# Fitting a minibinder to a proline-rich loop surface

How does a helical protein grip a surface made mostly of loops? This site mixes proline rings and other nonpolar side chains with charged groups and exposed backbone, so a binder must cover the greasy patches without stranding polar atoms. The target is a probable molybdenum cofactor guanylyltransferase from Thermaceae, possibly a single domain of it.

Target sequence: MEFSGAVLAGGQSRRFGQDKALYPYRGKPLLAWVLEGLAEASERFVVANRPYPIDALVYPDLWPGGGTMSGLHTALAQARHPWVAVAACDQPFLSRAYWRYLREHIQPGCLVVMAESKAGPEPLGALYHKSLEPLVLERLQGAHLKIQDLLETLPSVRLPVAELTPRFGEHLLANLNTLSELEALESGLDPLG

Starting 85-residue minibinder: MRFPYELDEDAVRAFFARHREAIENTAEKLGVRADAALELLDERLEDYLEQLRARAAAGEPIPLEEGIDYFSRSFEEVLEFLRRR

Backbone model:
Amino acid sequence: MEFSGAVLAGGQSRRFGQDKALYPYRGKPLLAWVLEGLAEASERFVVANRPYPIDALVYPDLWPGGGTMSGLHTALAQARHPWVAVAACDQPFLSRAYWRYLREHIQPGCLVVMAESKAGPEPLGALYHKSLEPLVLERLQGAHLKIQDLLETLPSVRLPVAELTPRFGEHLLANLNTLSELEALESGLDPLG
Amino acid sequence: MRFPYELDEDAVRAFFARHREAIENTAEKLGVRADAALELLDERLEDYLEQLRARAAAGEPIPLEEGIDYFSRSFEEVLEFLRRR
Repeated sequence: MEFSGAVLAGGQSRRFGQDKALYPYRGKPLLAWVLEGLAEASERFVVANRPYPIDALVYPDLWPGGGTMSGLHTALAQARHPWVAVAACDQPFLSRAYWRYLREHIQPGCLVVMAESKAGPEPLGALYHKSLEPLVLERLQGAHLKIQDLLETLPSVRLPVAELTPRFGEHLLANLNTLSELEALESGLDPLG
Repeated sequence: MRFPYELDEDAVRAFFARHREAIENTAEKLGVRADAALELLDERLEDYLEQLRARAAAGEPIPLEEGIDYFSRSFEEVLEFLRRR
């Protein structure tokens, strides 16, 4: 099925003092890896309040000031297709196969397909139905910015991370902090590498 | 995102054209006119190309990070124009 792919970017890493999307990983910025995972989408774009030197449109927040909720809103508003893959800019292991697997789990009446870890549902790396756009905007306008609170109200398919990692890798949901630690370990443990 | 080679003016124009399109789509969603913001963006493009040509004539390549900083500041100015009430 046709779908839209959106990557939320523009956040600074407090730990590194840099734009997470531009952090180099194996010769490319993290944003490039995340976009490659969305290559089967009928359109791909980035949501950020700054430009990136990439072959994709970059949309600023339509309703700024709400963090992840603002990015989600803009992704849903700008998307051309009903189902929207929404990814964090610093999770490069969300592969084409992962997104295909999520799309296969779309059920009648569900509005979200997402991974669920021990900490709860994972709001990024998930599929959202575009019809959620007015509800997300309402939360932004009311300053109800906790995305977990929104997700608890929505009909969803939740895929336990324990069932995903055997299929897609132990580091499926790895973010920038995890990647920097892995690179340090690999550099020290594999001189042949 | 490293550019160890000389800047291609066509690539820079293509980059700005994509941002121009994004600004137009955003203005449409906001219900505002884009014309002043687009004029500013076009102005910043020409300023950047002028700087690039001057640096190239002096044999001084522009580091990728410098180009990103210029684009970021220019883009932020354009966004402020779009968000005027």

All structures and outcomes here come from computer prediction, not laboratory measurement. Each trial mutates the baseline, meaning the best binder so far.

## 1. Leu79Phe

What does Leu79Phe do in helix 3? Predicted affinity increases. Leucine packs on target Asn49 and Pro60, while phenylalanine keeps only Pro60. Nearby, binder Phe75 gains target Val58 and Pro60, and binder Thr26 trades Pro60 for a hydrogen bond to target Gln78. Aromatic faces suit proline rings, which may explain the gain. Phe79 joins the baseline.

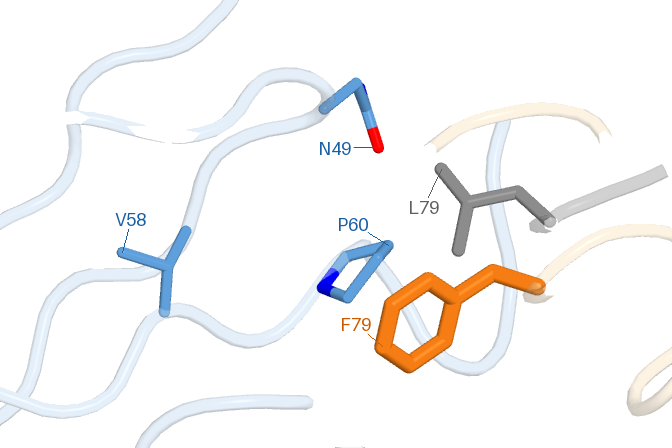
Leu79Phe near target Asn49, Val58 and Pro60, with the old side chain gray, the new one orange and target residues blue. Only one of the repeated predictions is pictured each time, with dashes for its possible hydrogen bonds; the discussion ignores those that don't recur across predictions.

## 2. Asn25Asp

How does Asn25Asp fare in helix 1? Predicted binding is much weaker. Aspartate keeps asparagine's hydrogen bond and packing with target Tyr59 and adds a salt bridge to target Arg80. However, binder Arg18 loses its packing and salt bridge with target Asp55, a loss that may outweigh the new ion pair. The baseline keeps Asn25.

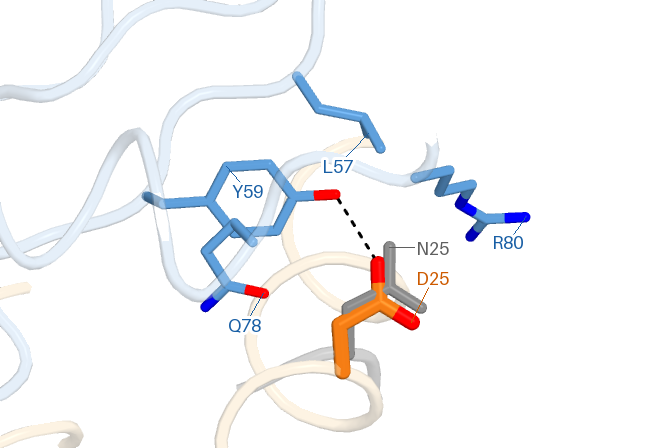
Asn25Asp with target Leu57, Tyr59, Gln78 and Arg80.

## 3. Asn25Asp/Lys29Ser/Leu64Gly

What follows from Asn25Asp/Lys29Ser/Leu64Gly, spanning helices 1 and 3? The set is expected to reduce affinity sharply, and no reliable binding mode emerges. Baseline Lys29 packs on target Leu62 and Gln78 and hydrogen-bonds to the Ala77 backbone, probably beyond serine's reach. Leu64 has no steady target contact, but glycine could loosen its helix. No single mutation can be blamed, and none is kept.

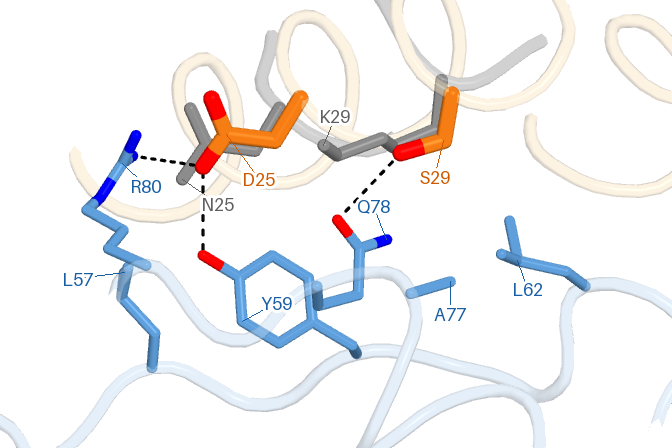
Lys29Ser and Asn25Asp with target Leu57, Tyr59, Leu62, Ala77, Gln78 and Arg80.

## 4. Glu46Ala

Does Glu46Ala in helix 2 change anything? Predicted affinity decreases steeply, and the binder can no longer be placed with confidence. Glu46 makes no steady contact with the target, so the interface offers no explanation. Glutamate stays.

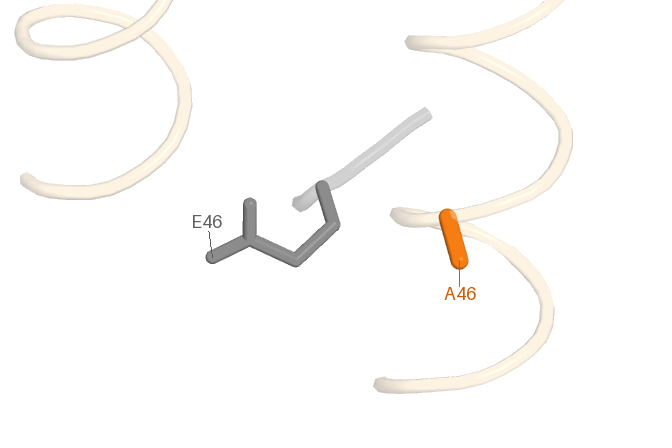
Glu46Ala, with no target residue close enough to draw.

## 5. Ala11Ile/Phe15Met/Asn25Asp

What is the effect of Ala11Ile/Phe15Met/Asn25Asp, all in helix 1? Predicted binding is stronger. Ile11 grazes target Pro53, where alanine had no steady contact. Baseline Phe15 packs only on Pro53, while flexible Met15 covers target Pro51, Tyr52 and Pro53. Asp25 preserves the Tyr59 contacts. Binder Phe3, Pro4 and Arg18 also gain packing on target Ile54, Pro53 and Leu57, respectively.

Broader coverage of the loop may be responsible, though no mutation is isolated. All three enter the baseline, including the aspartate that was costly alone.

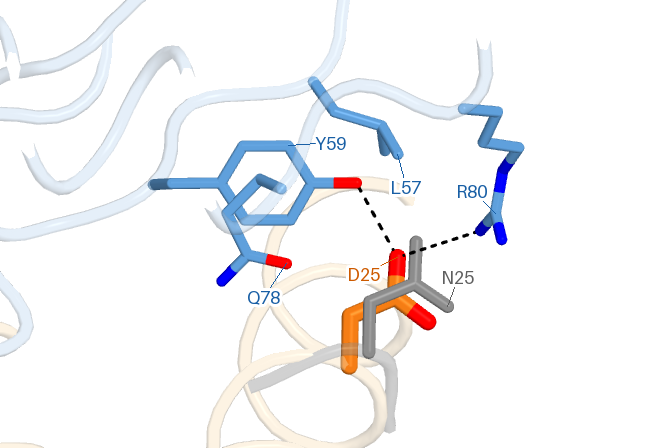
Asn25Asp beside target Leu57, Tyr59, Gln78 and Arg80.

## 6. Phe71Met

Where does Phe71Met in helix 3 lead? It is expected to enhance affinity. Phenylalanine packs on target Pro51, which methionine only brushes, but binder Ile68 now packs on that proline and binder Glu65 reaches target Leu22. The slimmer side chain may let its neighbors settle against the target. Met71 is carried forward.

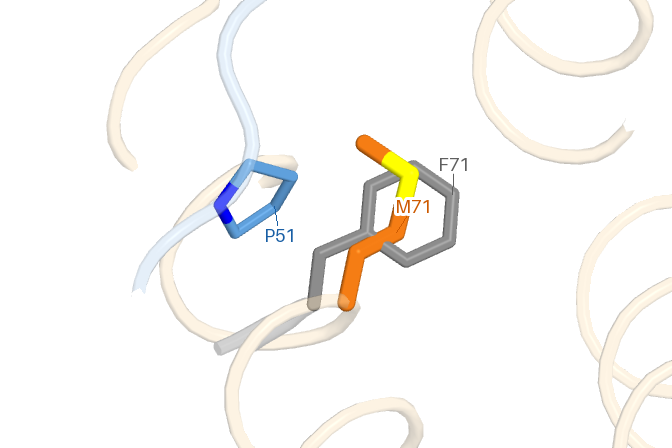
Phe71Met next to target Pro51.

## 7. Ser72Thr

How does binding respond to Ser72Thr in helix 3? Predicted affinity is essentially unchanged. Serine lightly touches target Arg50 and Pro51. Threonine keeps a hydroxyl, adds a methyl and packs on Arg50, without evident benefit. The baseline retains serine.

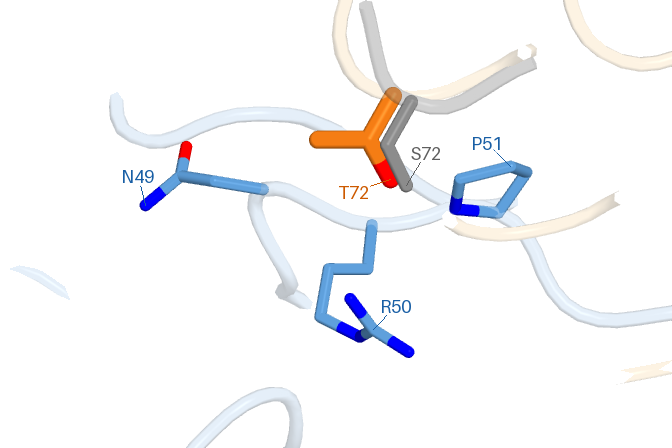
Ser72Thr with target Asn49, Arg50 and Pro51.

## 8. Glu46Ala

What does Glu46Ala do in helix 2 of the current baseline? Predicted binding stays about the same. Neither side chain holds a steady target contact. The contrast with trial 4 suggests that the effect depends on the surrounding sequence, though contacts do not show how. Glu46 remains.

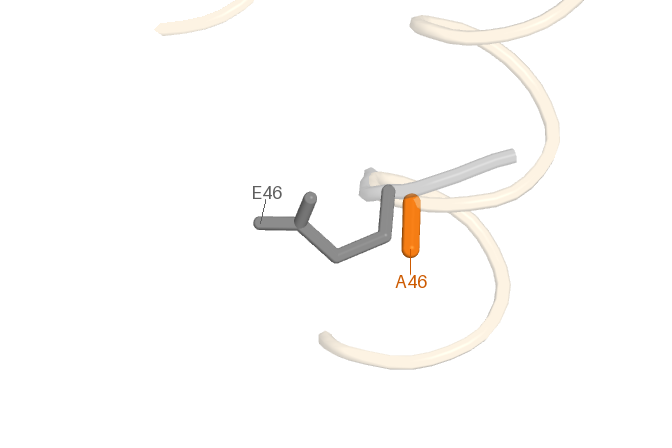
Glu46Ala, too far from the target for any of its residues to be drawn.

## 9. Arg83Lys

What comes of Arg83Lys, late in helix 3? Predicted affinity holds level. Lysine keeps the positive charge but loses arginine's packing on target Pro64, and binder Lys29 stops packing on target Leu62 and Gln78. These contacts seem dispensable here. Arg83 stays in the baseline.

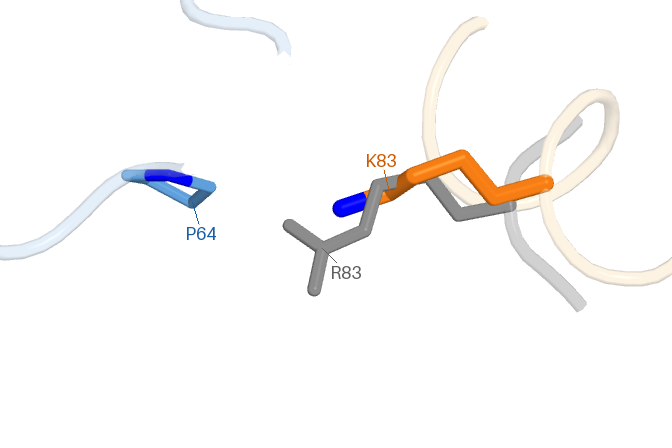
Arg83Lys near target Pro64.

## 10. His19Asn

How does His19Asn play out in helix 1? Little change in affinity is expected. Histidine grazes target Val58, and the smaller asparagine grazes Pro51 instead. Binder Phe75 gains target Asn49, Arg50 and Val58 while binder Ile68 loses Pro51, shifts that may cancel. The mutation is not kept.

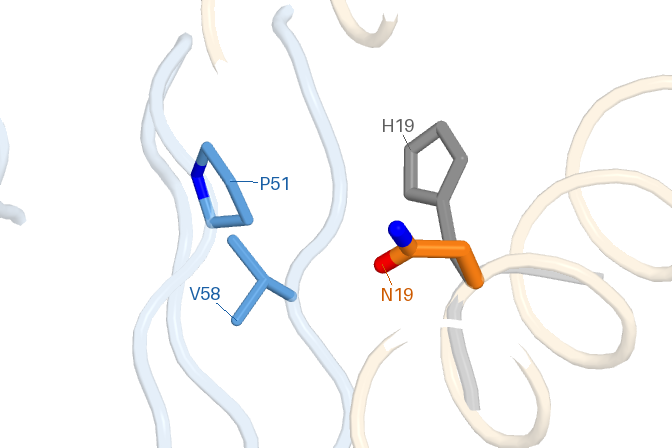
His19Asn with target Pro51 and Val58.

## 11. Arg18Tyr

What happens with Arg18Tyr in helix 1? Predicted binding is far weaker, with no dependable placement on the target. Arginine hydrogen-bonds to the target's Ile54 backbone, forms a salt bridge with Asp55 and packs on Leu57. Neutral, rigid tyrosine cannot supply the ion pair and probably cannot match the remaining geometry. Arg18 is retained.

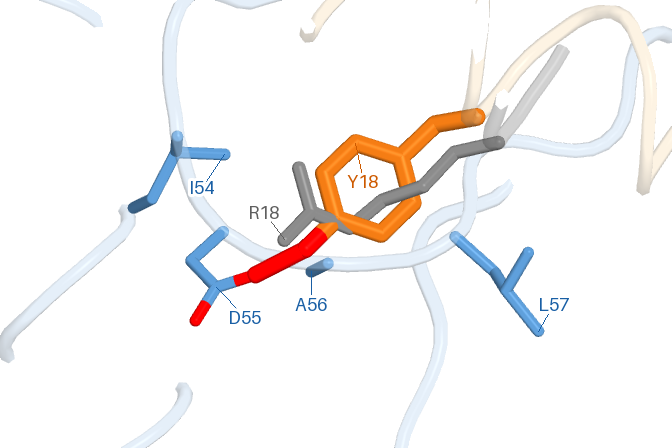
Arg18Tyr with target Ile54, Asp55, Ala56 and Leu57.

## 12. Lys29Glu/Leu30Ile/Arg83Pro

How does Lys29Glu/Leu30Ile/Arg83Pro, in helices 1 and 3, compare with the baseline? Predicted affinity decreases greatly, and the docking becomes uncertain. Glutamate might ease Lys29's repulsion from target Lys130, but it cannot donate lysine's hydrogen bond to the target's Ala77 backbone. Isoleucine reshapes the side chain that packs on target Leu62, and proline may distort the helix beside target Pro64. Any of these could contribute, and all are dropped.

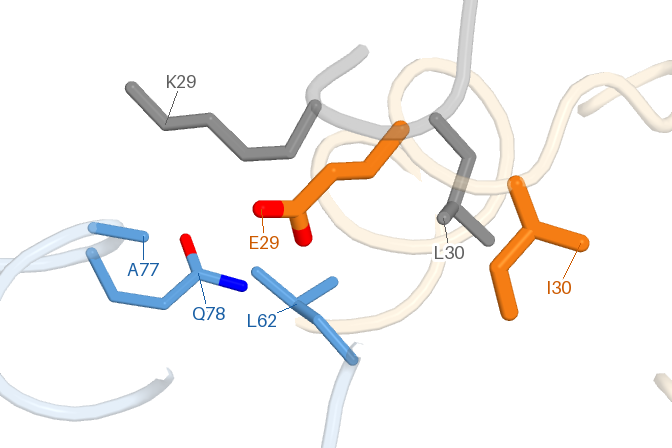
Lys29Glu and Leu30Ile, laid onto the earlier design's pose, with target Leu62, Ala77 and Gln78.

## 13. Met1Ile/Glu65Trp/Ile68Glu

What results from Met1Ile/Glu65Trp/Ile68Glu, in the opening loop and helix 3? The combination is expected to reduce affinity markedly. Position 1 has no steady contact either way. Trp65 extends glutamate's packing on target Leu22 to Arg50, Pro51 and Pro53, and its backbone hydrogen-bonds to Arg50. Glu68, however, loses isoleucine's hold on target Leu22, Arg50 and Pro51.

The binder shifts, and its Asp69 loses a salt bridge to target Arg50. Tryptophan's bulk or the new charge on a nonpolar patch could be the cause. The baseline stands.

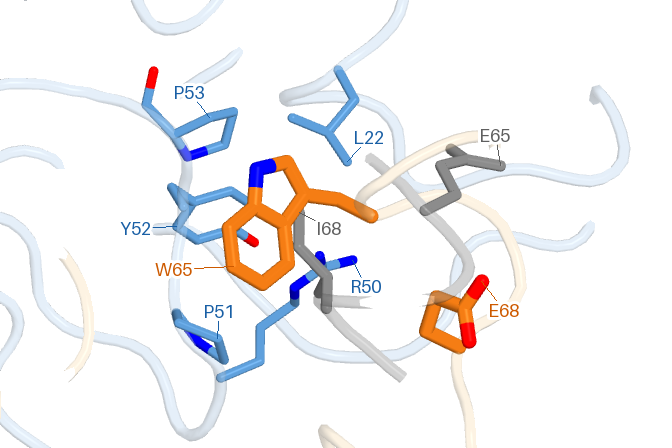
Glu65Trp and Ile68Glu with target Leu22, Arg50, Pro51, Tyr52 and Pro53.

## 14. Ser72Val

What does Ser72Val bring to helix 3? Predicted binding is much weaker. Valine packs on target Arg50, which serine only skims. Yet binder Arg18 loses its hydrogen bond to the Ile54 backbone, and binder Leu64 and Glu65 lose target Pro53 and Leu22. Similarly shaped threonine is tolerated, so the missing hydroxyl is a likelier cause than branching. Serine stays.

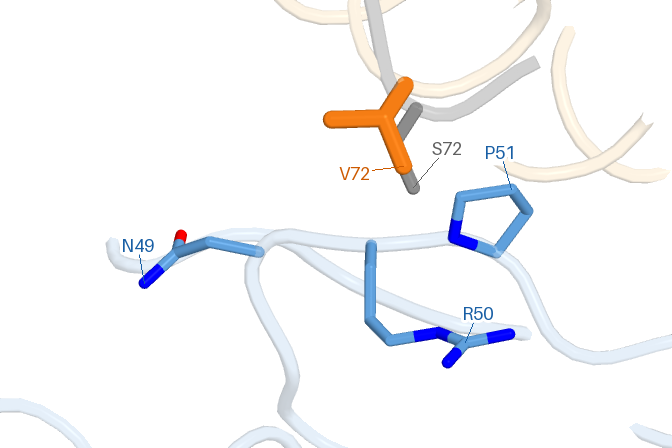
Ser72Val with target Asn49, Arg50 and Pro51.

## 15. Arg2Gln

How does Arg2Gln fare in the opening loop? Predicted affinity hardly moves. Neither residue steadily contacts the target, so this positive charge appears unimportant to the interface. The baseline keeps Arg2.

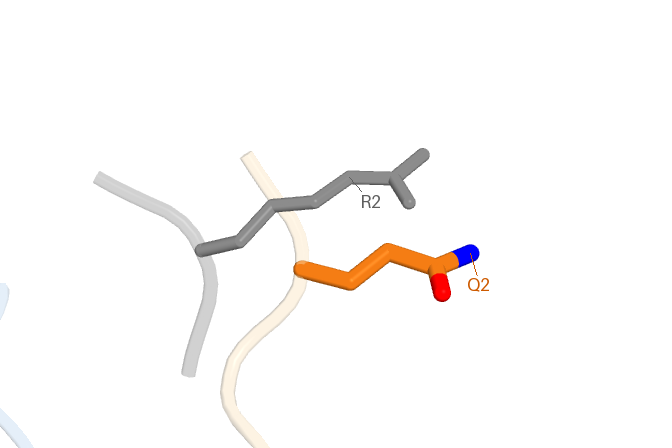
Arg2Gln, with no target residue near enough to show.

## 16. Leu30Met

What is the effect of Leu30Met in helix 1? Predicted binding is comparable. Both nonpolar side chains pack on target Leu62. Among nearby shifts, binder Lys29 leaves Leu62, swaps its Ala77 backbone hydrogen bond for one to target Gln78, and approaches the like-charged target Arg80. The changes seem to balance, and Leu30 remains.

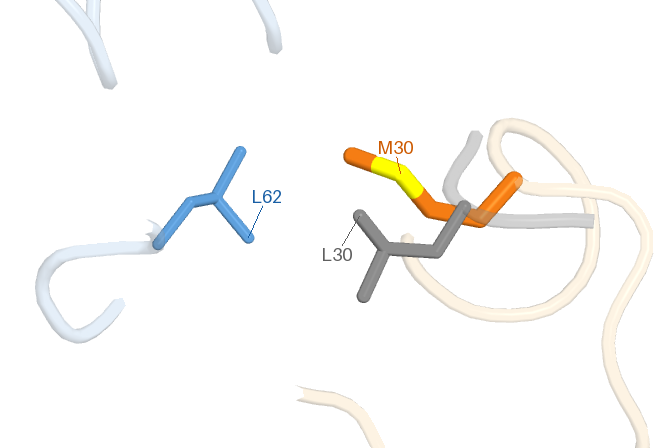
Leu30Met with target Leu62, the old binder laid onto the new pose.

## 17. Glu21Gln

Does Glu21Gln in helix 1 make a difference? It is expected to leave affinity much as it is. Both residues pack on target Leu57, suggesting that their shared shape matters more than charge. Glu21 is retained.

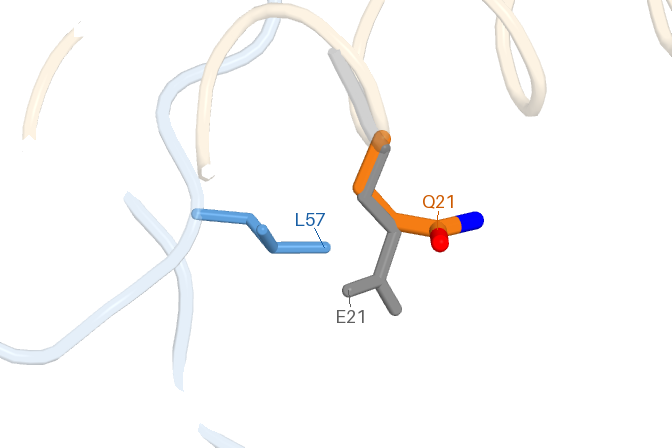
Glu21Gln beside target Leu57.

## 18. Tyr5Arg

What follows from Tyr5Arg in the opening loop? Predicted affinity stays similar. Tyrosine only skims target Gly27, Lys28 and Pro29, and arginine makes no steady contact, so little seems to be at stake. Small shifts elsewhere, including binder Arg18 leaving target Leu57, have no clear net effect. Tyr5 stays.

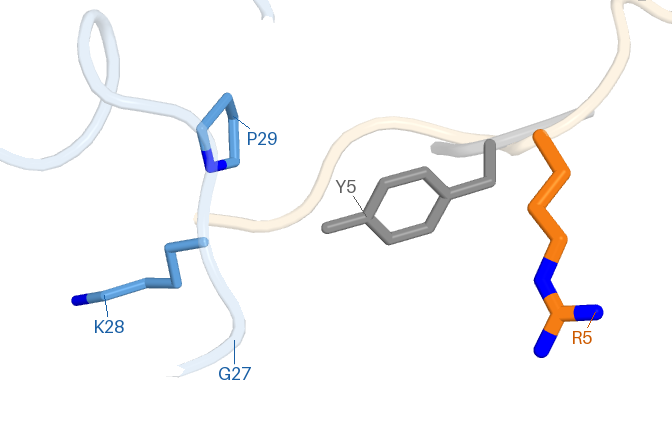
Tyr5Arg with target Gly27, Lys28 and Pro29.

## The best design

The best binder is the baseline from trial 6, carrying Ala11Ile/Phe15Met/Asn25Asp/Phe71Met/Leu79Phe. Its predicted binding is far stronger than that of the starting design, and its interface is modelled with confidence.

Final sequence: MRFPYELDEDIVRAMFARHREAIEDTAEKLGVRADAALELLDERLEDYLEQLRARAAAGEPIPLEEGIDYMSRSFEEVFEFLRRR

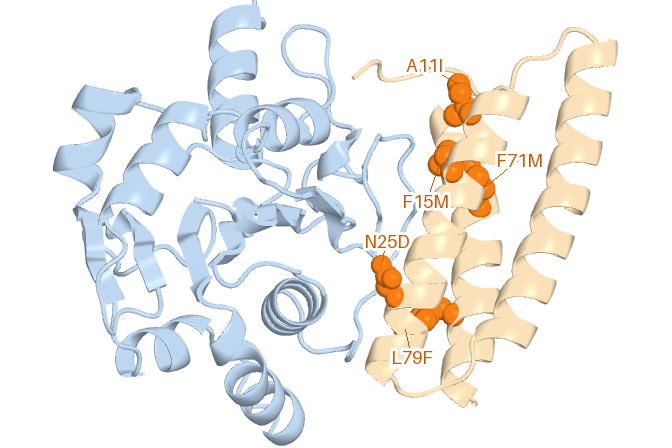
The final complex, with the target pale blue, the binder pale orange and side chains that differ from the start as orange spheres.

## What this target wants

The predictions favor nonpolar cover for the target's prolines. Binder Phe3, Pro4, Met15, Leu64, Ile68 and Phe75 surround the Pro51 to Pro53 stretch, with slim methionine preferred to phenylalanine at position 71. An aromatic ring at 79 suits target Pro60, and leucine or methionine at 30 suits target Leu62.

Polar contacts frame this packing. The models favor arginine at binder position 18 for target Asp55 and the Ile54 backbone, and a small hydroxyl side chain at 72. Binder Asp69 pairs with target Arg50. Binder Asp25 engages target Tyr59 and Arg80, but is favored only alongside Ile11 and Met15. Lys29 is prudent to keep, although it is replaced only in combinations. Positions 2, 5, 19, 21 and 83 tolerate the single substitutions tried.

The predictions argue against tyrosine at 18, valine at 72, and tryptophan at 65 combined with glutamate at 68. They also caution against local gains that come at the expense of contacts elsewhere, especially those of Arg18 with target Ile54 and Asp55.